# Side-chain replacements in a minibinder against a cyclase

Target cyclase: MSTLEEHVDVGVPIDTAWNSLHRVEGYPRFVEGVREARSETEGRARLDVEAGGRSREFETELSDRGGERVMEWRTTGGPPLTGSFSLQELGRDRTRVQIRLEYDPGAVRETFGGPKGFAQANAIERIVRSDLEQFKEYVEHER

Starting minibinder: SDEELERRLRRAIRSFLRSVARFIKRAAKKEENGEEDEGDGDSLEELLLKFIARVRQILMEVFN

The predicted pose of the binder on its target:
Amino acid sequence: MSTLEEHVDVGVPIDTAWNSLHRVEGYPRFVEGVREARSETEGRARLDVEAGGRSREFETELSDRGGERVMEWRTTGGPPLTGSFSLQELGRDRTRVQIRLEYDPGAVRETFGGPKGFAQANAIERIVRSDLEQFKEYVEHER
Amino acid sequence: SDEELERRLRRAIRSFLRSVARFIKRAAKKEENGEEDEGDGDSLEELLLKFIARVRQILMEVFN
């Protein structure tokens, strides 16, 4: 398992940053097949993404643990990718946002290595490109 | 190589962090003004999906 972490500091209070990341109701509208978004009592948010037949392998799930100010996400298709946002208060109006990305190099090599991996890589590339085209079309419709 | 992969992933992560920082600042400003999002920028959802797509692309290119 390989892990990468990076951070950025934002000039806002930590509660402001947390509230913007915690709010679920803005998530479901632009992705094809998204059925619902909901806020849960423990501060967990779940985004279920279901695209037509072209994007089924791509799903993002958000969750948090309340008082620890961490929001987690993961994919469900292809090589598993997981990550999190964590918030640290640096001052009254200064918050550190840390992102952690995790992936398994063995699973990635198995997915993309050899003849089967070549075919899978081509299929994933088509799905990624299709997802970007859906985002572009969605944005243009919102105008 | 492992060094190239890490470099590309860190660049993608830093780009994503800049986008999240802008999102947070915009959300904070709208709350002060009492305005709703007019769709001028990407939602957090869009930023996450774009980031995941970029990470998958990098992994596919390096391990292919």
């Amino acid at each position: 398992m390989s892990t990468l972490e990076e951070h950025v500091d934002v000039g806002v209070p930590i509660d402001t940053a947390w509230n913007s990341l915690h709010r679920v109701e803005g998530y479901p509208r632009f992705v094809e097949g998204v059925r619902e978004a909901r806020s849960e009592t423990e501060g967990r948010a779940r985004l279920d993404v279901e695209a037509g037949g072209r994007s089924r392998e791509f799903e993002t799930e958000l969750s948090d643990r309340g008082g620890e100010r961490v929001m987690e996400w993961r994919t469900t298709g292809g090589p598993p990718l997981t990550g999190s946002f964590s918030l640290q208060e640096l001052g009254r109006d200064r918050t550190r946002v840390q992102i952690r990305l995790e992936y398994d190099p063995g699973a990635v090599r198995e997915t993309f290595g050899g003849p089967k991996g070549f075919a899978q890589a081509n299929a994933i590339e088509r799905i990624v490109r299709s997802d970007l085209e859906q985002f572009k079309e969605y944005v243009e419709h919102e105008r | 190589s492992d060094e190239e992969l890490e470099r590309r992933l860190r660049r993608a992560i830093r780009s994503f962090l800049r986008s999240v920082a802008r999102f947070i600042k915009r959300a904070a400003k709208k709350e002060e003004n009492g305005e709703e999002d007019e769709g001028d920028g990407d939602s957090l959802e869009e930023l996450l999906l774009k980031f995941i797509a970029r990470v998958r692309q990098i992994l596919m290119e390096v391990f292919n």

The site is a largely hydrophobic surface formed by target strands, which carry L4, F58, W73, F85, I99 and L101, together with neighboring helices and loops. The 64-residue binder lays two helices, joined by a loop, against it. All structures and binding outcomes here are computed, and none is an experimental measurement.

Each design is made from the working design, the best so far, and compared with it. Replacements carry forward only when the new design scores higher.

## 1. R56Y

What happens when R56, in the binder's second helix, becomes tyrosine?

Prediction: R56Y is computed to be favorable and enters the working design. The arginine lies against target F58 and hydrogen-bonds to the backbone of G77. Tyrosine keeps F58, adds target L47, V49, T75 and L81, and hydrogen-bonds to T60 and T75. A ring tipped with a hydroxyl plausibly suits this mix of nonpolar side chains and threonines. The pose also shifts, and binder D2 gains a salt bridge to target R109, so the benefit may not be wholly local.

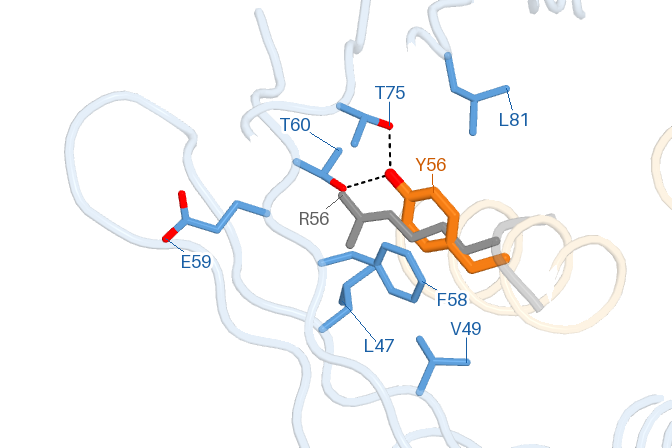
R56Y with the old binder laid onto the new pose, showing the old side chain in gray, the new one in orange, and target residues including L47, F58, T60 and T75 in blue. In every panel, a dashed line is a polar contact in that particular model; the discussion ignores those that don't recur across predictions.

## 2. I52D

How does aspartate fare in place of I52 in the second helix?

Prediction: I52D is predicted to be neutral, so I52 stays. Isoleucine touches target L47, T60 and W73. Aspartate remains against W73 and forms hydrogen bonds with T60 and W73, which may offset the cost of putting a charge in a hydrophobic area.

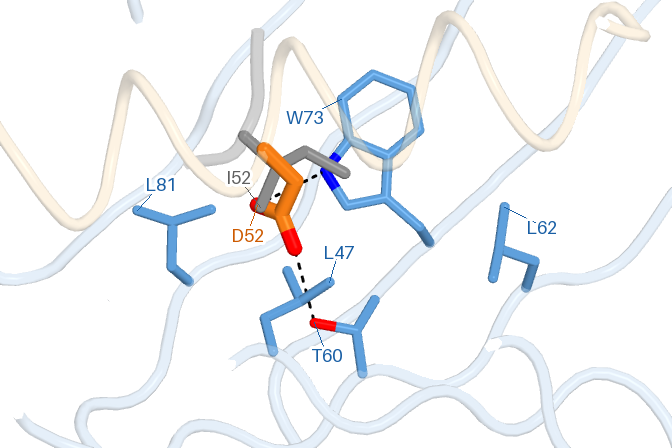
I52D among target L47, T60, L62, W73 and L81.

## 3. F51T

What if the neighboring binder residue, F51, becomes threonine?

Prediction: F51T scores far below the working design. Phenylalanine rests on target W73 and I99, whereas threonine makes no lasting contact with the target. The small polar side chain probably cannot reach the hydrophobic strand surface that the ring covers.

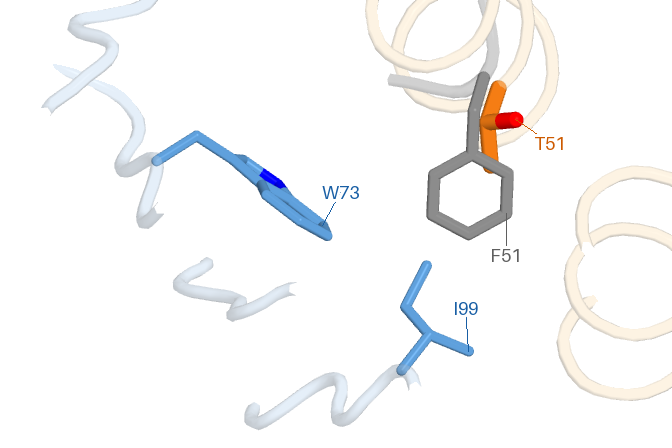
F51T beside target W73 and I99.

## 4. F23K

What does lysine do in place of F23 in the first helix?

Prediction: F23K is predicted to be beneficial and is carried forward with R56Y. Both side chains touch target L21. Elsewhere, binder V20 and A28 gain contacts with target V97 and V12, while binder I13 loses target I99 and L101. These mixed changes do not clearly explain the gain.

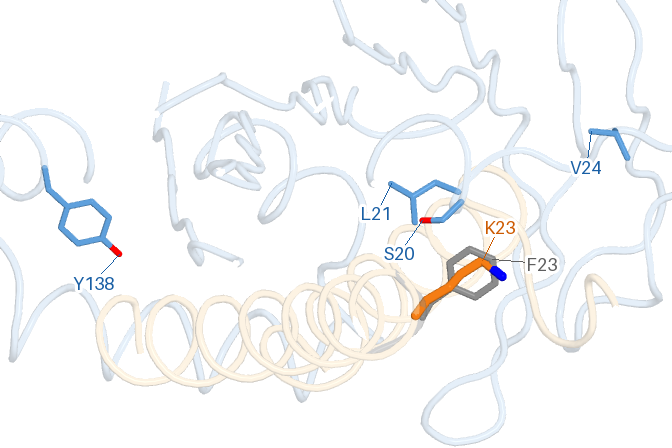
F23K near target S20, L21, V24 and Y138.

## 5. I52V

What is the effect of shortening binder I52 to valine?

Prediction: I52V scores about level with the working design and is not kept. Valine meets target L47 and W73 just as isoleucine does, which suggests that the extra carbon contributes little here.

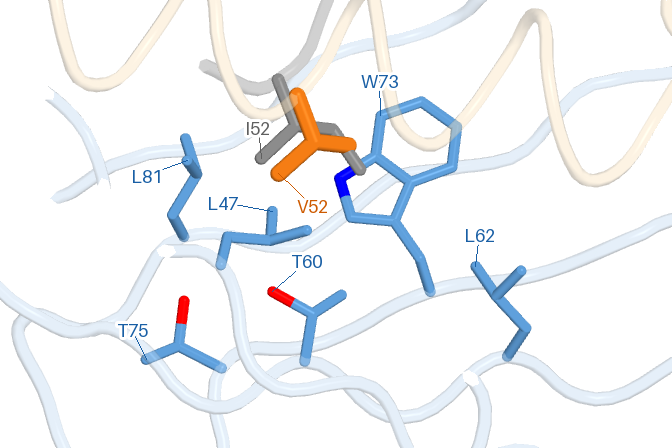
I52V with target L47, T60, W73 and their neighbors.

## 6. K23M+I24W+I52V

How do methionine and tryptophan in the first helix combine with valine at position 52?

Prediction: K23M+I24W+I52V is computed to be strongly unfavorable. M23 gives up the lysine's contact with target L21 and only grazes S20. I24 sits among target V12, A17 and L21, while W24 leaves L21, extends to V10, L87 and V97, and hydrogen-bonds to S20 and the A17 backbone.

The pose shifts, and binder L44 loses its backbone hydrogen bond to target L21. The bulky tryptophan may displace the binder despite its added contacts. Since I52V alone is neutral, the first-helix replacements are the likelier cause, but their effects cannot be separated.

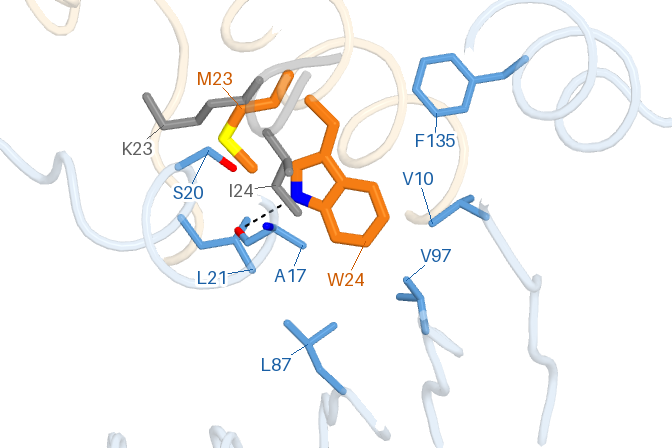
I24W and K23M with target residues including V10, A17, S20, L21 and V97.

## 7. L48V

What follows from replacing L48, in the second helix, with valine?

Prediction: L48V is predicted to be neutral, and leucine stays. L48 contacts target M71, W73 and F85. Valine no longer reaches F85, but its nonpolar contact with M71 and W73 appears to be enough.

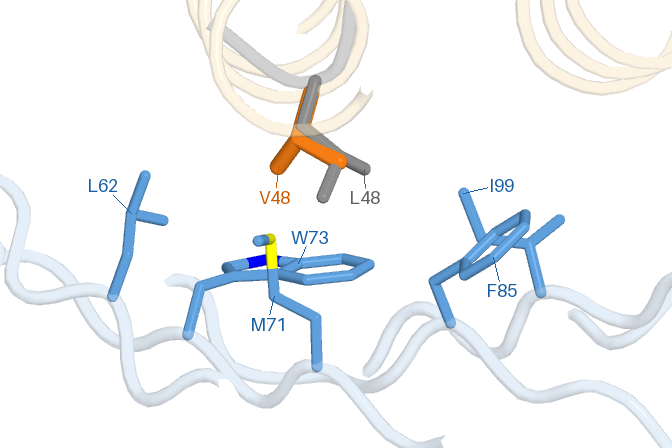
L48V facing target L62, M71, W73, F85 and I99.

## 8. I13V+K23H+I24A

What if the first helix takes valine at 13, histidine at 23 and alanine at 24?

Prediction: I13V+K23H+I24A is predicted to be strongly deleterious. V13 keeps target E6 but loses L4, H23 trades target L21 for S20, and A24 keeps target A17 while losing V12 and L21. The pose shifts as well. Thinner hydrophobic packing along the helix is a likely cause, though no single replacement can be blamed.

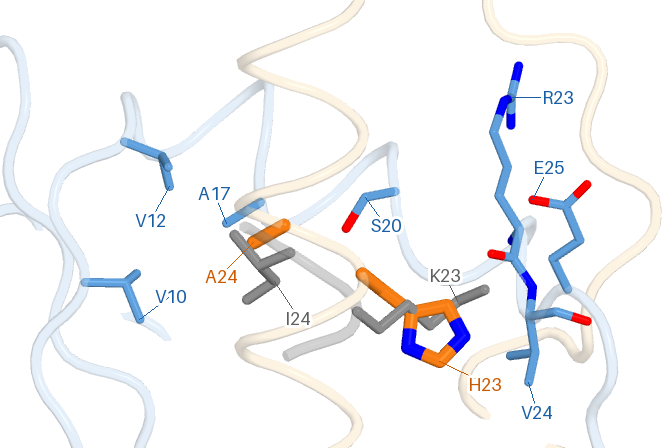
I24A and K23H near target V10, V12, A17 and S20.

## 9. E46D

How does the binder respond when E46, early in the second helix, becomes aspartate?

Prediction: E46D is computed to be neutral and is not adopted. Glutamate forms a salt bridge with target R23, while the shorter aspartate touches target V31 instead. That salt bridge to a target loop seems dispensable.

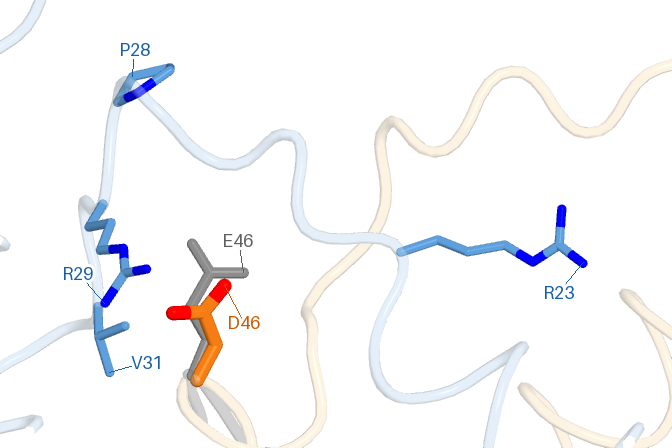
E46D beside target R23, P28, R29 and V31.

## 10. D42V+E46D+Y56L

What comes of valine in the binder's loop together with aspartate at 46 and leucine at 56?

Prediction: D42V+E46D+Y56L scores about the same as the working design, which stays unchanged. Position 42 only skims the target either way, and the salt bridge from position 46 moves from target R23 to R29. L56 loses the tyrosine's hydrogen bonds and its contacts with target T75 and F112, but still covers V49, F58, P79 and L81. This retained packing may be why the combination is tolerated.

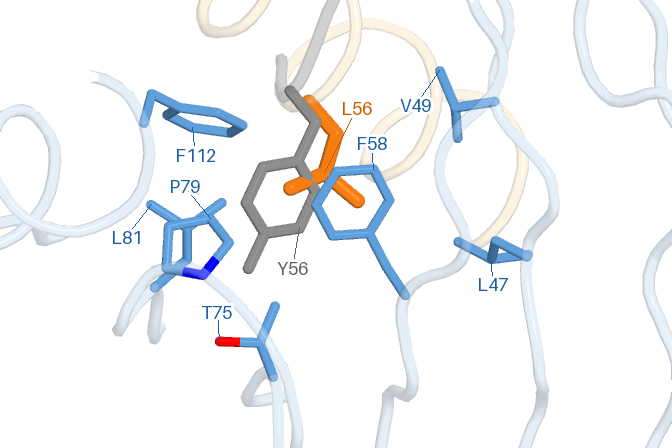
Y56L among target residues including V49, F58, P79 and L81.

## 11. S43D

What does aspartate do at S43 in the binder's loop?

Prediction: S43D is predicted to be neutral, so serine remains. Serine lightly brushes target L21 and R23, whereas aspartate contacts H22 and R23 and forms a salt bridge with R23. The pairing may only just repay the cost of drawing charged groups out of water.

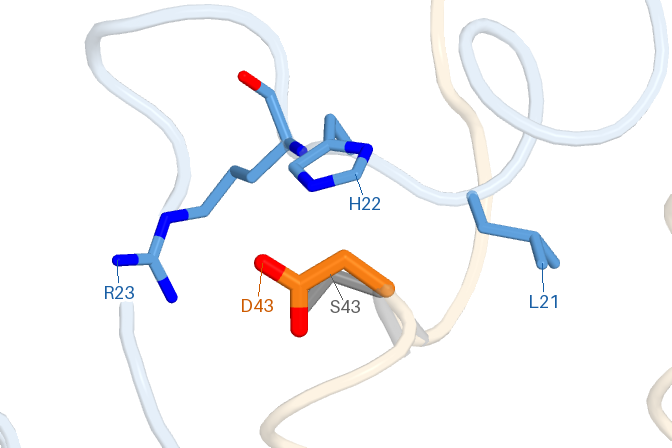
S43D next to target L21, H22 and R23.

## 12. D40W

What happens when binder loop residue D40 becomes tryptophan?

Prediction: D40W scores on a par with the working design and is not kept. Neither side chain holds a contact with the target, so the large ring apparently has no surface to cover. A new salt bridge between binder D42 and target R29 brings no evident gain.

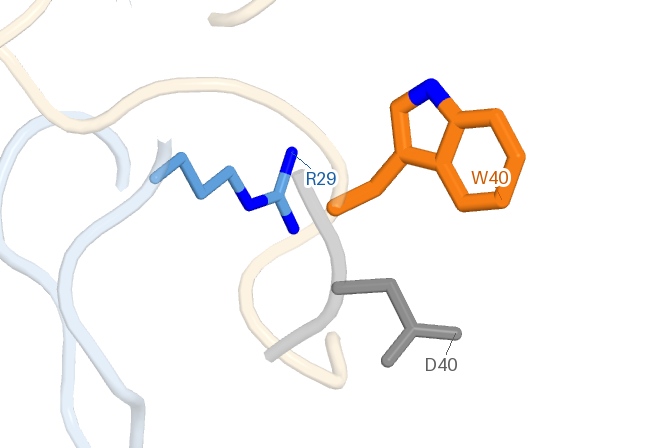
D40W shown with target R29.

## 13. L48D

How does aspartate fare in place of binder L48?

Prediction: L48D is computed to be strongly unfavorable. Leucine's packing against target M71, W73 and F85 shrinks to a faint touch on M71, and binder L44 loses its backbone hydrogen bond to target L21. Since valine is tolerated here, the likely problem is a charge in a hydrophobic pocket. Unlike aspartate at 52, this one finds no hydrogen-bond partner on the target.

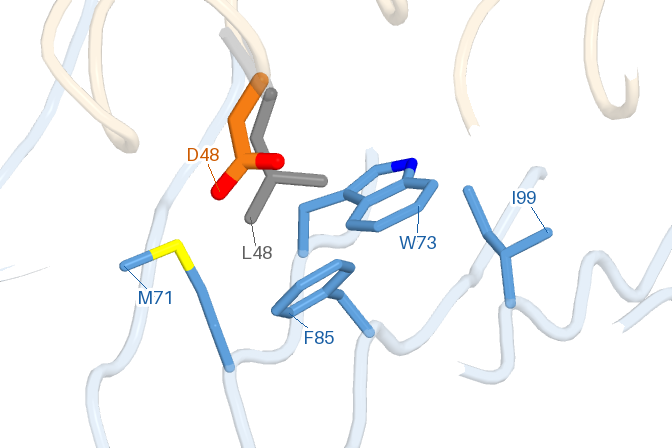
L48D facing target M71, W73, F85 and I99.

## 14. R14V+D42N+L44A

What results from valine at 14 in the first helix, asparagine at 42 in the loop and alanine at 44 in the second helix?

Prediction: R14V+D42N+L44A scores far below the working design. V14 loses the arginine's salt bridge with target E6, and N42 loses a marginal contact with target R23. L44 nestles among target W18, L21, M71 and F85 and makes a backbone hydrogen bond to L21, but alanine retains only the packing against L21. Both the emptied pocket and the lost salt bridge could contribute, and this design does not distinguish them.

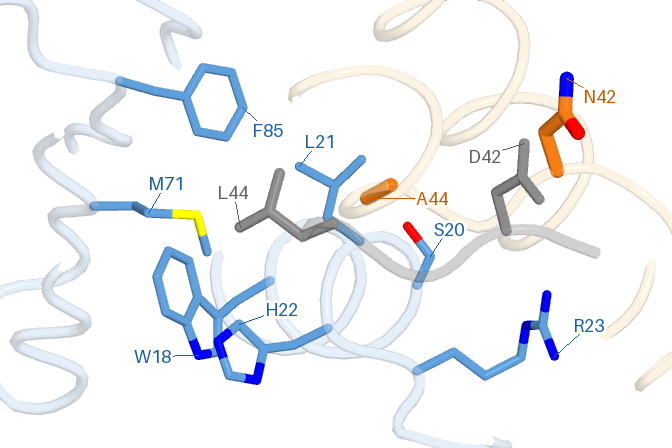
L44A and D42N with target residues including W18, L21, R23, M71 and F85.

## 15. E46F

What is the effect of phenylalanine at binder E46?

Prediction: E46F is predicted to be neutral, and glutamate stays. The salt bridge to target R23 gives way to a ring lying against target R29. With aspartate also tolerated, this position seems to demand neither a particular size nor a charge.

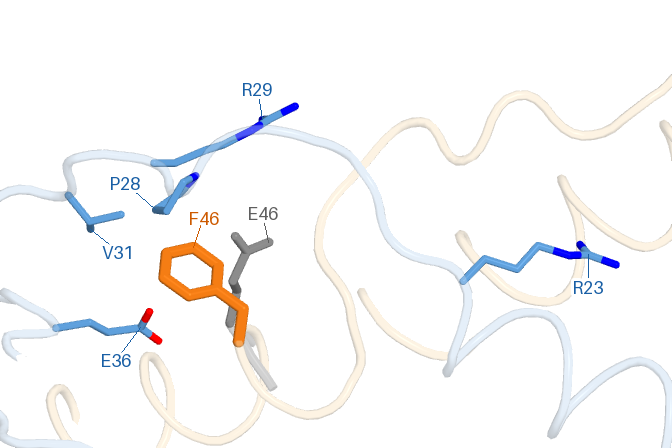
E46F near target R23, P28, R29, V31 and E36.

## 16. D42E

What if binder loop residue D42 is lengthened to glutamate?

Prediction: D42E is computed to be neutral and is not carried forward. Aspartate only grazes target R23, and glutamate has no persistent target contact, so there is probably little at stake.

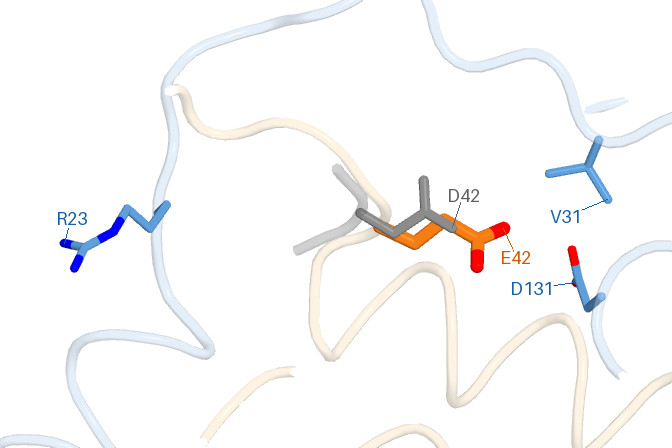
D42E shown with target R23, V31 and D131.

## 17. D40S

How does serine compare with D40 in the binder's loop?

Prediction: D40S scores about level with the working design, so aspartate remains. Like aspartate and tryptophan, serine makes no stable contact with the target, consistent with a position outside the interface.

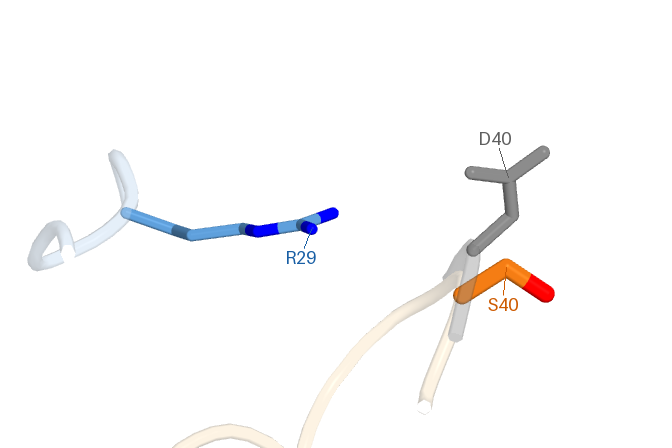
D40S shown with target R29.

## 18. Y56L

What does leucine at binder position 56 do on its own?

Prediction: Y56L is predicted to be neutral, and tyrosine stays. Leucine keeps target V49, F58, T75 and L81, but loses contact with P79 and F112 and the hydrogen bonds to T75 and the P79 backbone. This suggests that tyrosine's advantage over arginine owes more to hydrophobic packing than to its hydroxyl.

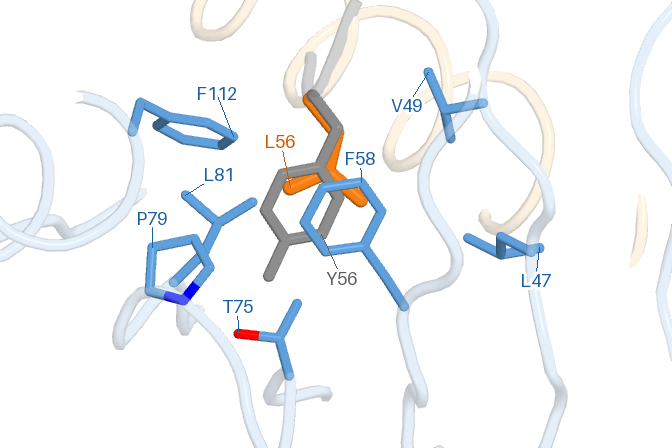
Y56L among target residues including V49, F58, T75, L81 and F112.

## 19. E31K+G39N+L59M

How do lysine at 31 in the first helix, asparagine at 39 in the loop and methionine at 59 in the second helix fare together?

Prediction: E31K+G39N+L59M scores above the working design and takes its place. K31 hydrogen-bonds to target T16, which glutamate hardly reaches. N39 lightly brushes target S20, H22 and R23, where glycine brushes only R23. M59 keeps the leucine's contacts with target V108 and F112 and adds L81 and Y103. The longer, flexible methionine may fill this hydrophobic patch better, and the hydrogen bond may help, but none of these replacements is tested alone.

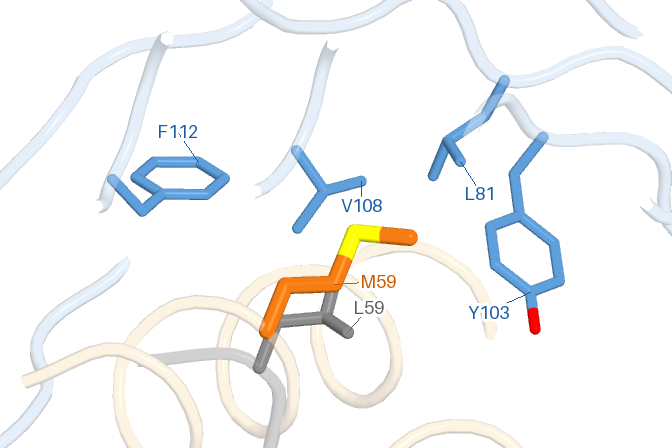
L59M among target L81, Y103, V108 and F112.

## The best design

Design 19 is the best overall. It carries F23K+E31K+G39N+R56Y+L59M, scores far above the starting binder, and has a confidently predicted interface.

Final sequence: SDEELERRLRRAIRSFLRSVARKIKRAAKKKENGEEDENDGDSLEELLLKFIARVYQIMMEVFN

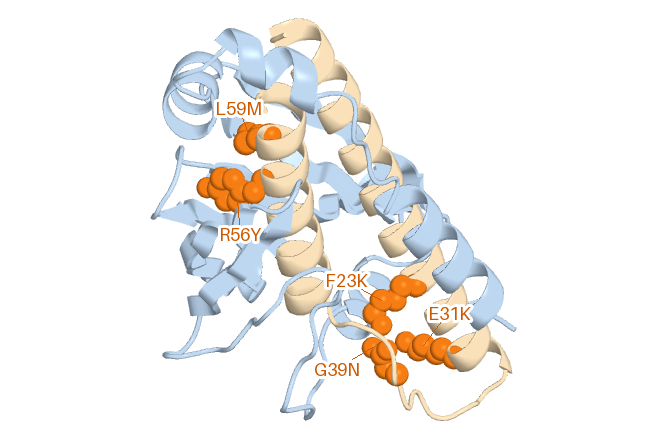
The whole final complex, with the target in pale blue, the binder in pale orange and the side chains that differ from the start as orange spheres.

## What does this target want from a binder?

The predictions favor a hydrophobic face along the binder's second helix. The clearest cases are a large nonpolar side chain at 51, where phenylalanine covers target W73 and I99, and leucine or valine at 48, against target M71 and W73. At 56, tyrosine is favored over arginine, and leucine does about as well as tyrosine. Lysine is favored over phenylalanine at 23 in the first helix, for unclear reasons.

Evidence from combined replacements is less specific. It supports keeping binder I13, I24 and L44 for hydrophobic packing and R14 for its salt bridge to target E6, and it favors K31, N39 and M59 as a set.

Binder position 52 accepts isoleucine, valine or a hydrogen-bonded aspartate, and the single replacements at 40, 42, 43 and 46 make little predicted difference. The predictions argue against a small polar residue at 51, an acidic one at 48, and combinations that shrink L44 or make I24 much larger or smaller.